The target is dynactin subunit 5.

Target sequence: MEMRDINYDRSEYVETASGNRVSRRTVLCGSQNIVLQGKVIIQSDAIIRGDLANVKTGRYCIISKEAVIRPPYKKFSKGVAFFPLTMGDHVYVGERSVVNAANIGSYVYIGRNVVLVMNFSNYISSISFNLINRVSF

Starting binder sequence: MSEEEELERLRALYEEEKARVEAFIEKNNLSEEKRRVMREMLEGYYEANSEYRTPESYEDMREFVKDMLEAAKDGKLKVVVAAEQ

Predicted complex (target, then binder):
Amino acid sequence: MEMRDINYDRSEYVETASGNRVSRRTVLCGSQNIVLQGKVIIQSDAIIRGDLANVKTGRYCIISKEAVIRPPYKKFSKGVAFFPLTMGDHVYVGERSVVNAANIGSYVYIGRNVVLVMNFSNYISSISFNLINRVSF
Amino acid sequence: MSEEEELERLRALYEEEKARVEAFIEKNNLSEEKRRVMREMLEGYYEANSEYRTPESYEDMREFVKDMLEAAKDGKLKVVVAAEQ
Repeated sequence: MEMRDINYDRSEYVETASGNRVSRRTVLCGSQNIVLQGKVIIQSDAIIRGDLANVKTGRYCIISKEAVIRPPYKKFSKGVAFFPLTMGDHVYVGERSVVNAANIGSYVYIGRNVVLVMNFSNYISSISFNLINRVSF
Repeated sequence: MSEEEELERLRALYEEEKARVEAFIEKNNLSEEKRRVMREMLEGYYEANSEYRTPESYEDMREFVKDMLEAAKDGKLKVVVAAEQ
């Protein structure tokens, strides 16, 4: 994989007191419902839908360019309910991936172009143009 | 730091982390699938940190790789990647 050139433009980021680095091009919907524990990197054009339900990440998470973090929902006879999205520490979400699940855990690497959806049996499934591999160490 | 010097530092950091990952792969005799996954993870972290391009972000990458390898050794690391066509 070819390495990209390095260009410094620190005005591109907002740095929080706990050391999170958030691109100014990130779309944070309902930012009052989004909690980043610290040392989190959110890259450009990522979308976090805190307006749907609370979104919480642990420390050292990376949300790559154009990734979508969206709390899942379930239909009921009278409407829909959204479930909070939580992820633990050291979660990497690759470019253009969609996390539509309630609980990711810690030490999880999600590659690029992966779609994770919640099944209400509490296991992760993926729908994309590519098949998904799960690798445990 | 000049742009050229920072690019060299970033390359040096990446090569150090690559060597760390390759040593882990060799020491643990990982399958080809796990080798590919570990290399993809390192490349993914390097690319993600290069967009934010601060010395602090590259130190965070070093820490992240260290913690990732410890999690892998302890059986705690899970990886989800697109499958081969």

Every structure described here, and every gain, loss or lack of change in binding, is computed rather than measured.

## Variant 1: E40K+E47Q

Does E40K+E47Q leave the target bound more firmly than the parent, our starting binder, does?

Result: No, far less firmly, the prediction says. In the binder's second helix, Lys40 settles against target Tyr109, which Glu40 only grazed, and Gln47 removes a negative charge near target Glu95. Both sound helpful, but the binder shifts, and its Glu33 and Lys34 lose hold of target Val135. Neither swap can be blamed alone, and both are dropped.

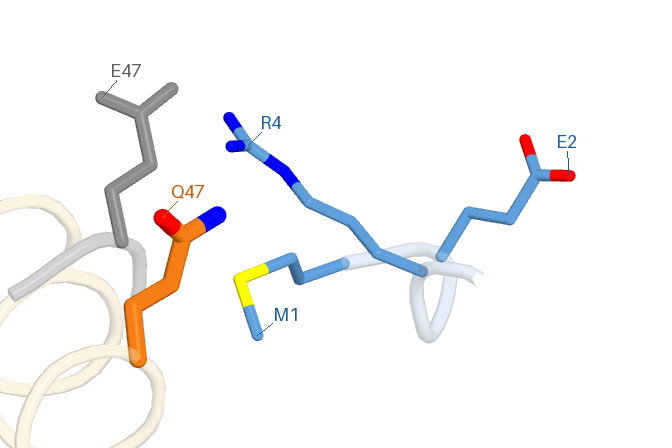
E47Q with target Met1, Glu2 and Arg4, showing the old side chain in gray, the new one in orange and target residues in blue. Only one of the repeated predictions is pictured each time, with dashes for its possible hydrogen bonds; a bond that most other predictions lack is treated as absent in the text.

## Variant 2: E51I+G75V

Suppose you are deciding whether to order E51I+G75V. Does it bind better or worse than the parent?

Result: Much worse; predicted binding drops. Binder Glu51 hydrogen-bonds to target Gln43, which an isoleucine side chain cannot do. Binder Gly75 sits in a loop near target Phe137, where valine may restrict the backbone. Both explanations are tentative, since the variant cannot be placed reliably on the target.

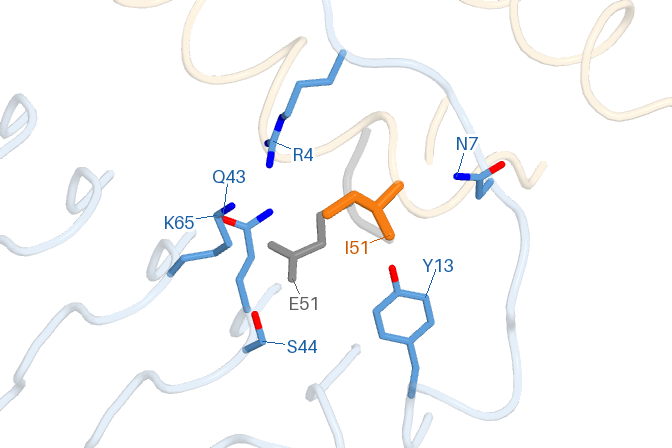
E51I laid onto the parent's pose, with target Tyr13, Gln43 and Lys65.

## Variant 3: E8R+F64W

What does E8R+F64W do to binding?

Result: It strengthens predicted binding, and this becomes the parent. In the binder's third helix, Phe64 lay against target Tyr60 and Ile62; Trp64 lies against target Tyr60 and His90. Binder position 8 makes no lasting contact either way. The broader ring plausibly suits this aromatic patch, though it is not tested alone, and binder Glu3 also gains contact with target Tyr8.

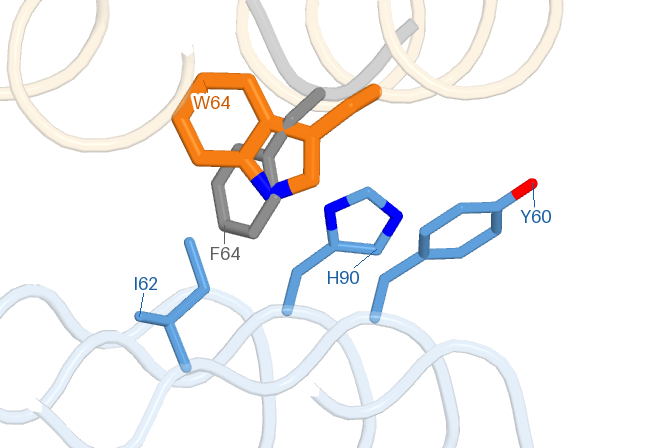
F64W with target Tyr60, Ile62 and His90.

## Variant 4: M41V+A83I

Is M41V+A83I likely to make the binder stickier?

Result: No, it is predicted to be less sticky. Binder Val41 still meets target Tyr109, as methionine did. In the binder's tail, Ile83 touches target Ile132 and Asn133 but loses alanine's backbone hydrogen bond to target Leu131. The bulkier residue may pull the tail out of line, though shortening residue 41 could also matter.

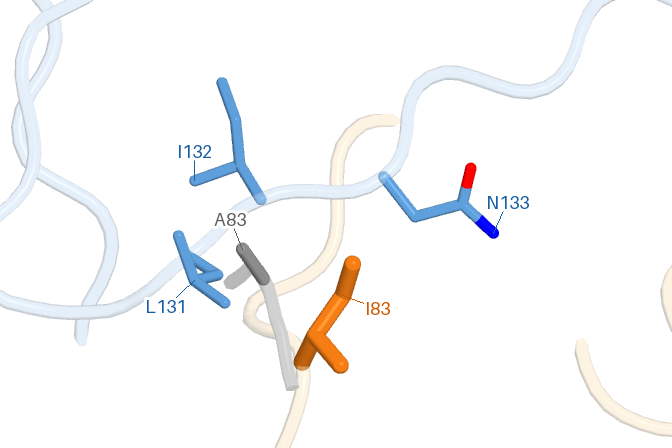
A83I with target Leu131, Ile132 and Asn133.

## Variant 5: D67N+A82L

Do you think D67N+A82L holds the target more firmly than the parent does?

Result: Yes, more firmly as modelled, and both swaps carry forward. Binder Asn67 keeps aspartate's hydrogen bond to target His90 without the charge. In the binder's tail, Ala82 only skimmed the surface, whereas Leu82 rests on target Asn113 and Val114, and binder Val81 gains contact with target Tyr109. Burying more nonpolar surface may help, but the two swaps share the credit.

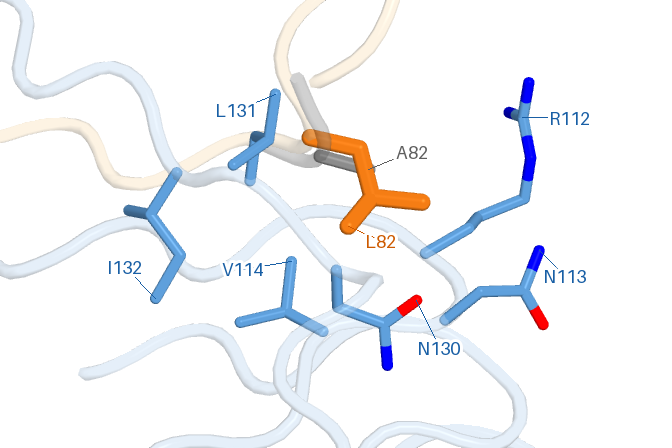
A82L with target Arg112, Asn113, Val114 and Ile132.

## Variant 6: M38K+N49Q

If you ordered M38K+N49Q, would you expect better or worse binding than the parent's?

Result: Worse; computed binding drops sharply. Binder Met38 leaned on target Phe137, while Lys38 finds no stable partner, suggesting that a charge suits this nonpolar spot poorly. Further along the second helix, Gln49 touches target Ile41 but gives up the hydrogen bonds Asn49 made to target Arg21. Either loss could be costly.

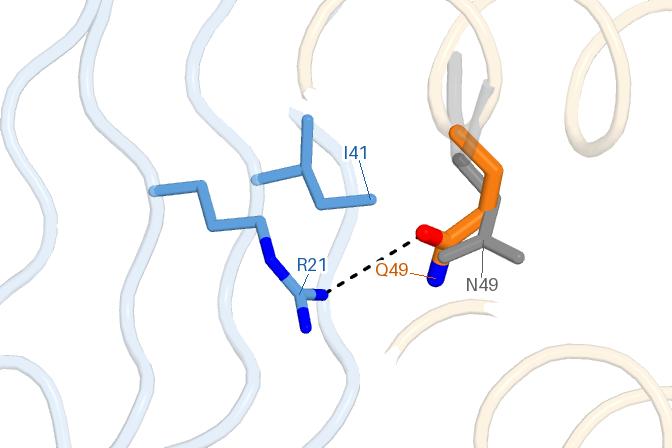
N49Q with target Arg21 and Ile41.

## Variant 7: N49Q+R53Q

What happens to binding with N49Q+R53Q?

Result: Predicted binding weakens. This time binder Gln49 keeps a side-chain hydrogen bond to target Arg21, but the backbone bond again disappears. In the following loop, Gln53 retains a backbone bond to target Arg10 and loses one to target Tyr8. Both variants carrying N49Q also break the bond from binder Glu51 to target Gln43, hinting that the longer amide unsettles this region.

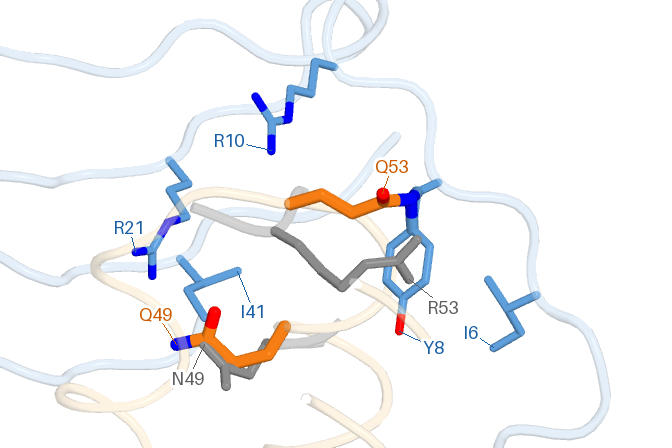
N49Q+R53Q with target Tyr8, Arg10, Arg21 and Ile41.

## Variant 8: S50W+A71Y

Is S50W+A71Y likely to make the binder stickier toward the target?

Result: No, it is expected to be far less sticky. Binder Ser50 sat against target Ile6; Trp50 instead meets target Met3, Arg4 and Asp5. Binder Tyr46 and Glu47 also lose target Ile6, so the large ring may displace the target's N-terminal stretch. Binder Tyr71 touches target Tyr107 as alanine did, and its share in the loss is unknown.

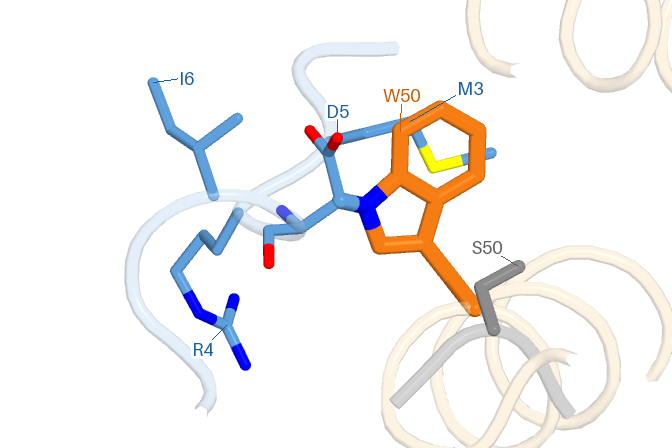
S50W with target Met3, Arg4, Asp5 and Ile6.

## Variant 9: R11K

Would R11K leave the target bound more firmly than the parent does?

Result: No, about as firmly in the prediction, so the parent stays. Arg11, in the binder's first helix, rests against target Met3, while lysine hardly reaches it. That contact appears dispensable, at least when a long, positive side chain remains.

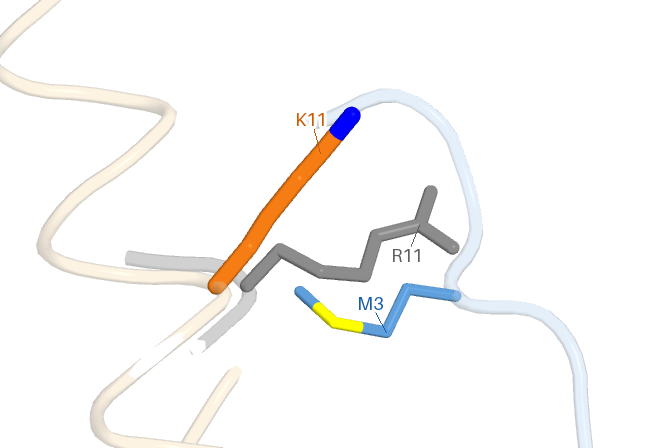
R11K with target Met3.

## Variant 10: Y52S

You are weighing an order for Y52S. Does it bind better or worse than the parent?

Result: Better; predicted binding improves, making this the new parent. At the end of the binder's second helix, Tyr52 spread across target Arg10, Tyr13, Glu15 and Arg21. Serine keeps contact with target Tyr13 and Arg21, preserves the backbone hydrogen bond to that arginine and adds one from its hydroxyl. Binder Thr54 now meets the same arginine. A small polar residue seems to let the binder close around it.

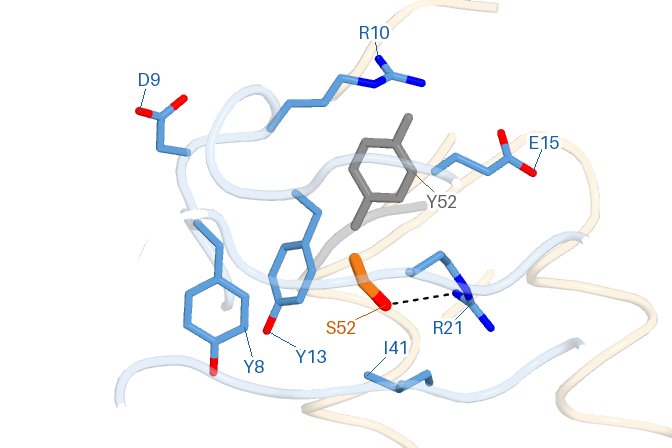
Y52S with target Arg10, Tyr13, Glu15 and Arg21.

## Variant 11: E33K+E51D

What does E33K+E51D do to binding?

Result: Nothing notable; computed binding holds steady. Binder Lys33 loses glutamate's contact with target Val135. The shorter Asp51 on the binder gives up hydrogen bonds to target Tyr13 and Gln43. The contacts do not explain why this costs so little, but they caution against treating every hydrogen bond as essential.

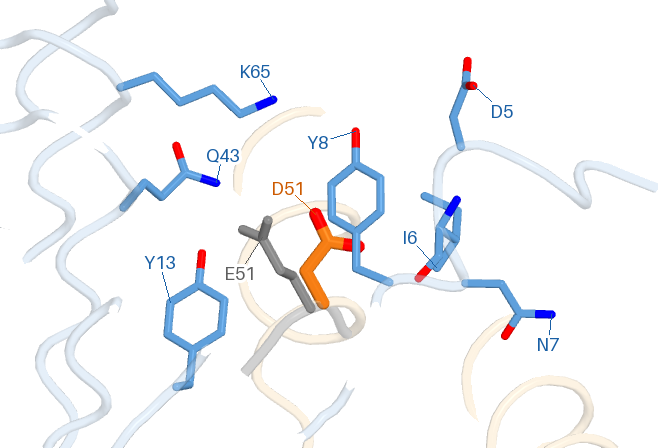
E51D with target Tyr8, Tyr13, Gln43 and Lys65.

## Variant 12: E3D+E47K

Should E3D+E47K make the binder stickier?

Result: No, predicted stickiness is about unchanged. Binder Asp3 forms a salt bridge with target Arg10, which Glu3 only brushed, while binder position 47 goes from marginal contact to none that lasts. The bridge may add little because water competes for charges at the edge of an interface.

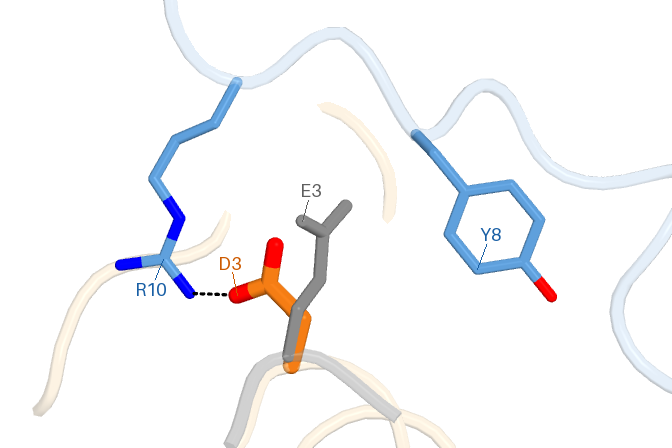
E3D with target Tyr8 and Arg10.

## Variant 13: L77I

Does L77I give a firmer hold on the target than the parent has?

Result: No, the modelled hold is about as firm. Leu77, in the loop before the binder's strand, touches target Tyr107 and Phe137 and pairs with the latter's backbone. Ile77 merely grazes that tyrosine. A new hydrogen bond from binder Glu40 to target Tyr109 may offset the loss.

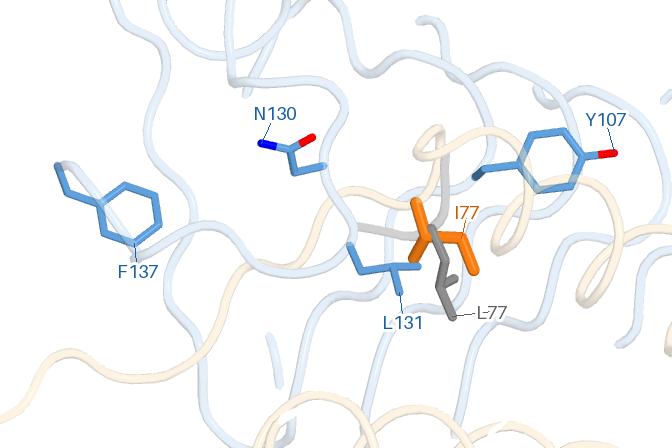
L77I with target Tyr107 and Phe137.

## Variant 14: E56D+V81I

Imagine ordering E56D+V81I. Would it bind better or worse than the parent?

Result: Neither; the prediction is about the same. Binder Asp56, like glutamate, leaves a negative charge near target Glu15, so any repulsion probably persists. Binder Ile81 stays against target Tyr109 but loses valine's backbone bond to target Asn133, with no evident net cost.

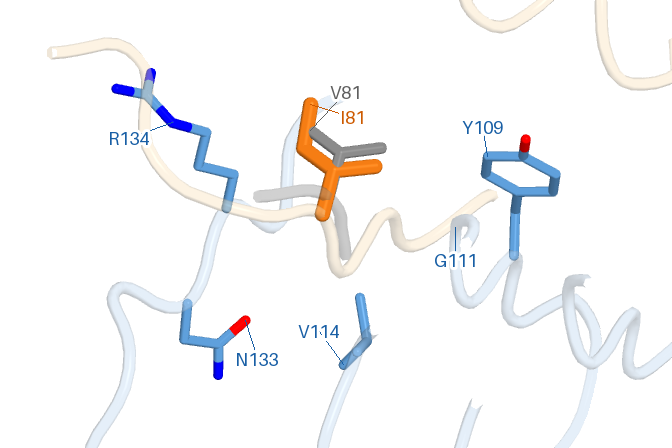
V81I with target Tyr109, Val114 and Asn133.

## Variant 15: A72M

How does A72M affect binding?

Result: Hardly at all; predicted binding holds steady. Ala72, in the binder's third helix, is only just within reach of target Phe137, and methionine makes no consistent target contact. Nearby, binder Met68 gains target His90 and Tyr107, while binder Trp64 loses a hydrogen bond to the backbone of target Tyr60. These changes may cancel.

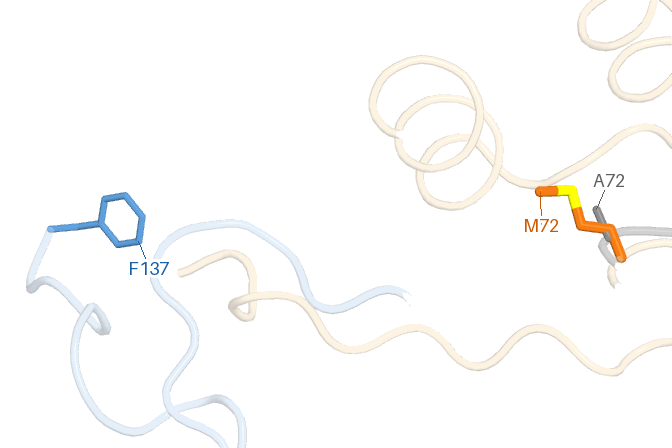
A72M with target Phe137.

## Variant 16: Y46H

Is Y46H likely to give a stickier binder?

Result: No, little change is expected. Binder Tyr46 lies against target Met3 and Ile6, contacts that the smaller, more polar histidine does not sustain. A salt bridge appears between binder Glu51 and target Lys65, which could compensate, or the ring may simply contribute little.

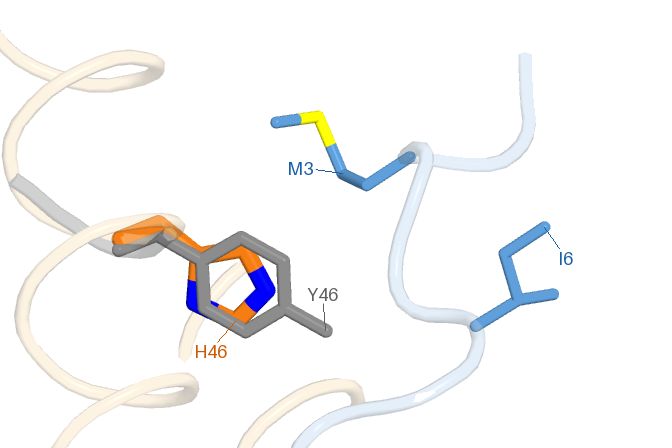
Y46H with target Met3 and Ile6.

## Variant 17: G44W+S52W

Would you guess that G44W+S52W binds the target more firmly than the parent does?

Result: No, far less firmly, as computed. Binder Trp44 reaches target Tyr92 and Arg112, where glycine made almost no contact. Binder Trp52 covers target Tyr13, Glu15 and Arg21 but forfeits serine's hydrogen bonds to the arginine. Binder Glu6 also loses its salt bridge to target Arg10. This fits a preference for a small residue at binder position 52, though crowding at 44 may contribute.

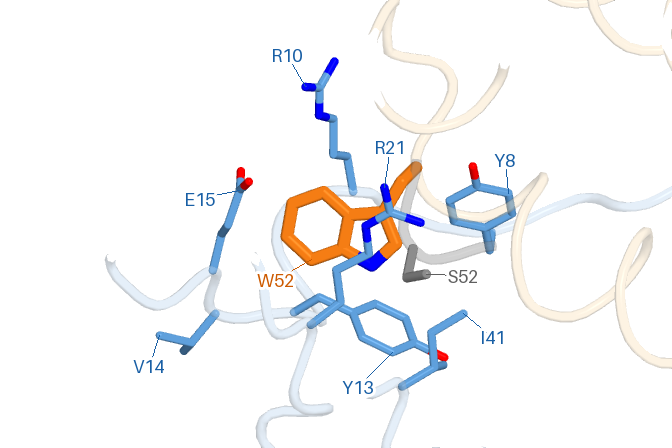
S52W with target Tyr13, Glu15 and Arg21.

## Variant 18: E51Y+K78L

Consider ordering E51Y+K78L. Does it bind better or worse than the parent?

Result: Worse; predicted binding drops. In the binder's strand, Leu78 preserves backbone pairing with target Tyr107 and Tyr109 and adds contact with target Arg134. Binder Tyr51 still touches target Tyr13 but no longer hydrogen-bonds to it or to target Gln43, and binder Asn49 loses its backbone bond to target Arg21. Since the Asp51 variant tolerates losing glutamate's bonds, bulk or lost charge is the likelier problem, if position 51 is responsible.

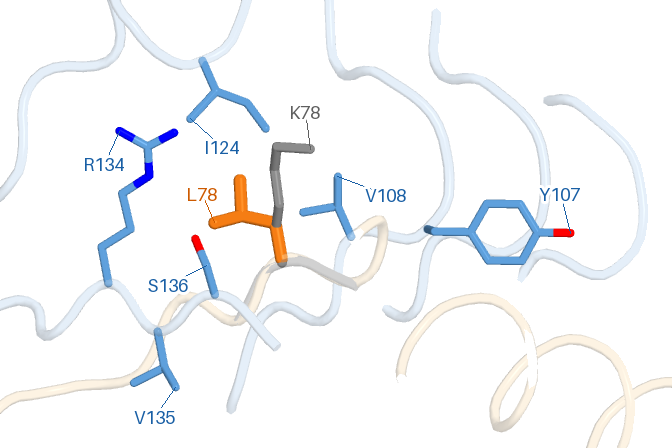
K78L with target Tyr107, Val108 and Arg134.

## What this target wants from a binder

The best design is variant 10, which carries E8R+Y52S+F64W+D67N+A82L and is predicted to bind far better than the start, with a confidently modelled interface.

Final binder sequence: MSEEEELRRLRALYEEEKARVEAFIEKNNLSEEKRRVMREMLEGYYEANSESRTPESYEDMREWVKNMLEAAKDGKLKVVVLAEQ

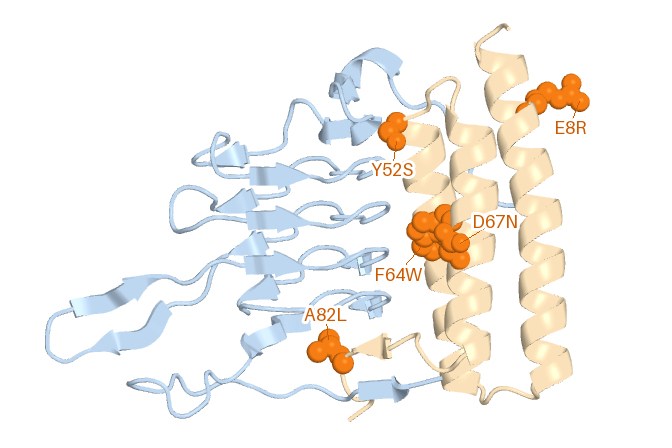
The whole final complex, with the target in pale blue, the binder in pale orange and side chains that differ from the start as orange spheres.

The predictions favor compact polar residues around target Arg21. Binder Asn49, Ser52 and Ser57 hydrogen-bond to it, and binder Asp60 forms salt bridges with it and target Lys39. Serine at 52 has the clearest support, as the only improvement made by a single swap.

Elsewhere they favor nonpolar packing and backbone pairing. Binder residues 77 to 81 pair with the target's backbone around Tyr109 and Val135, while binder Val37, Met38 and Val79 gather on target Phe137. Binder Trp64 covers target Tyr60, Ile62 and His90, neutral binder Asn67 bonds to that histidine, and binder Leu82 reaches target Asn113 and Val114. Each of these last three arrives with a second swap, so its own contribution is uncertain.

The predictions disfavor variants with tryptophan at binder positions 44, 50 or 52, glutamine at 49, lysine at 38, isoleucine or tyrosine at 51, or isoleucine at 83, as well as E40K+E47Q, although all this evidence comes from paired swaps. Overall, they favor keeping the end of the second helix compact and polar, with added bulk at positions 64 and 82.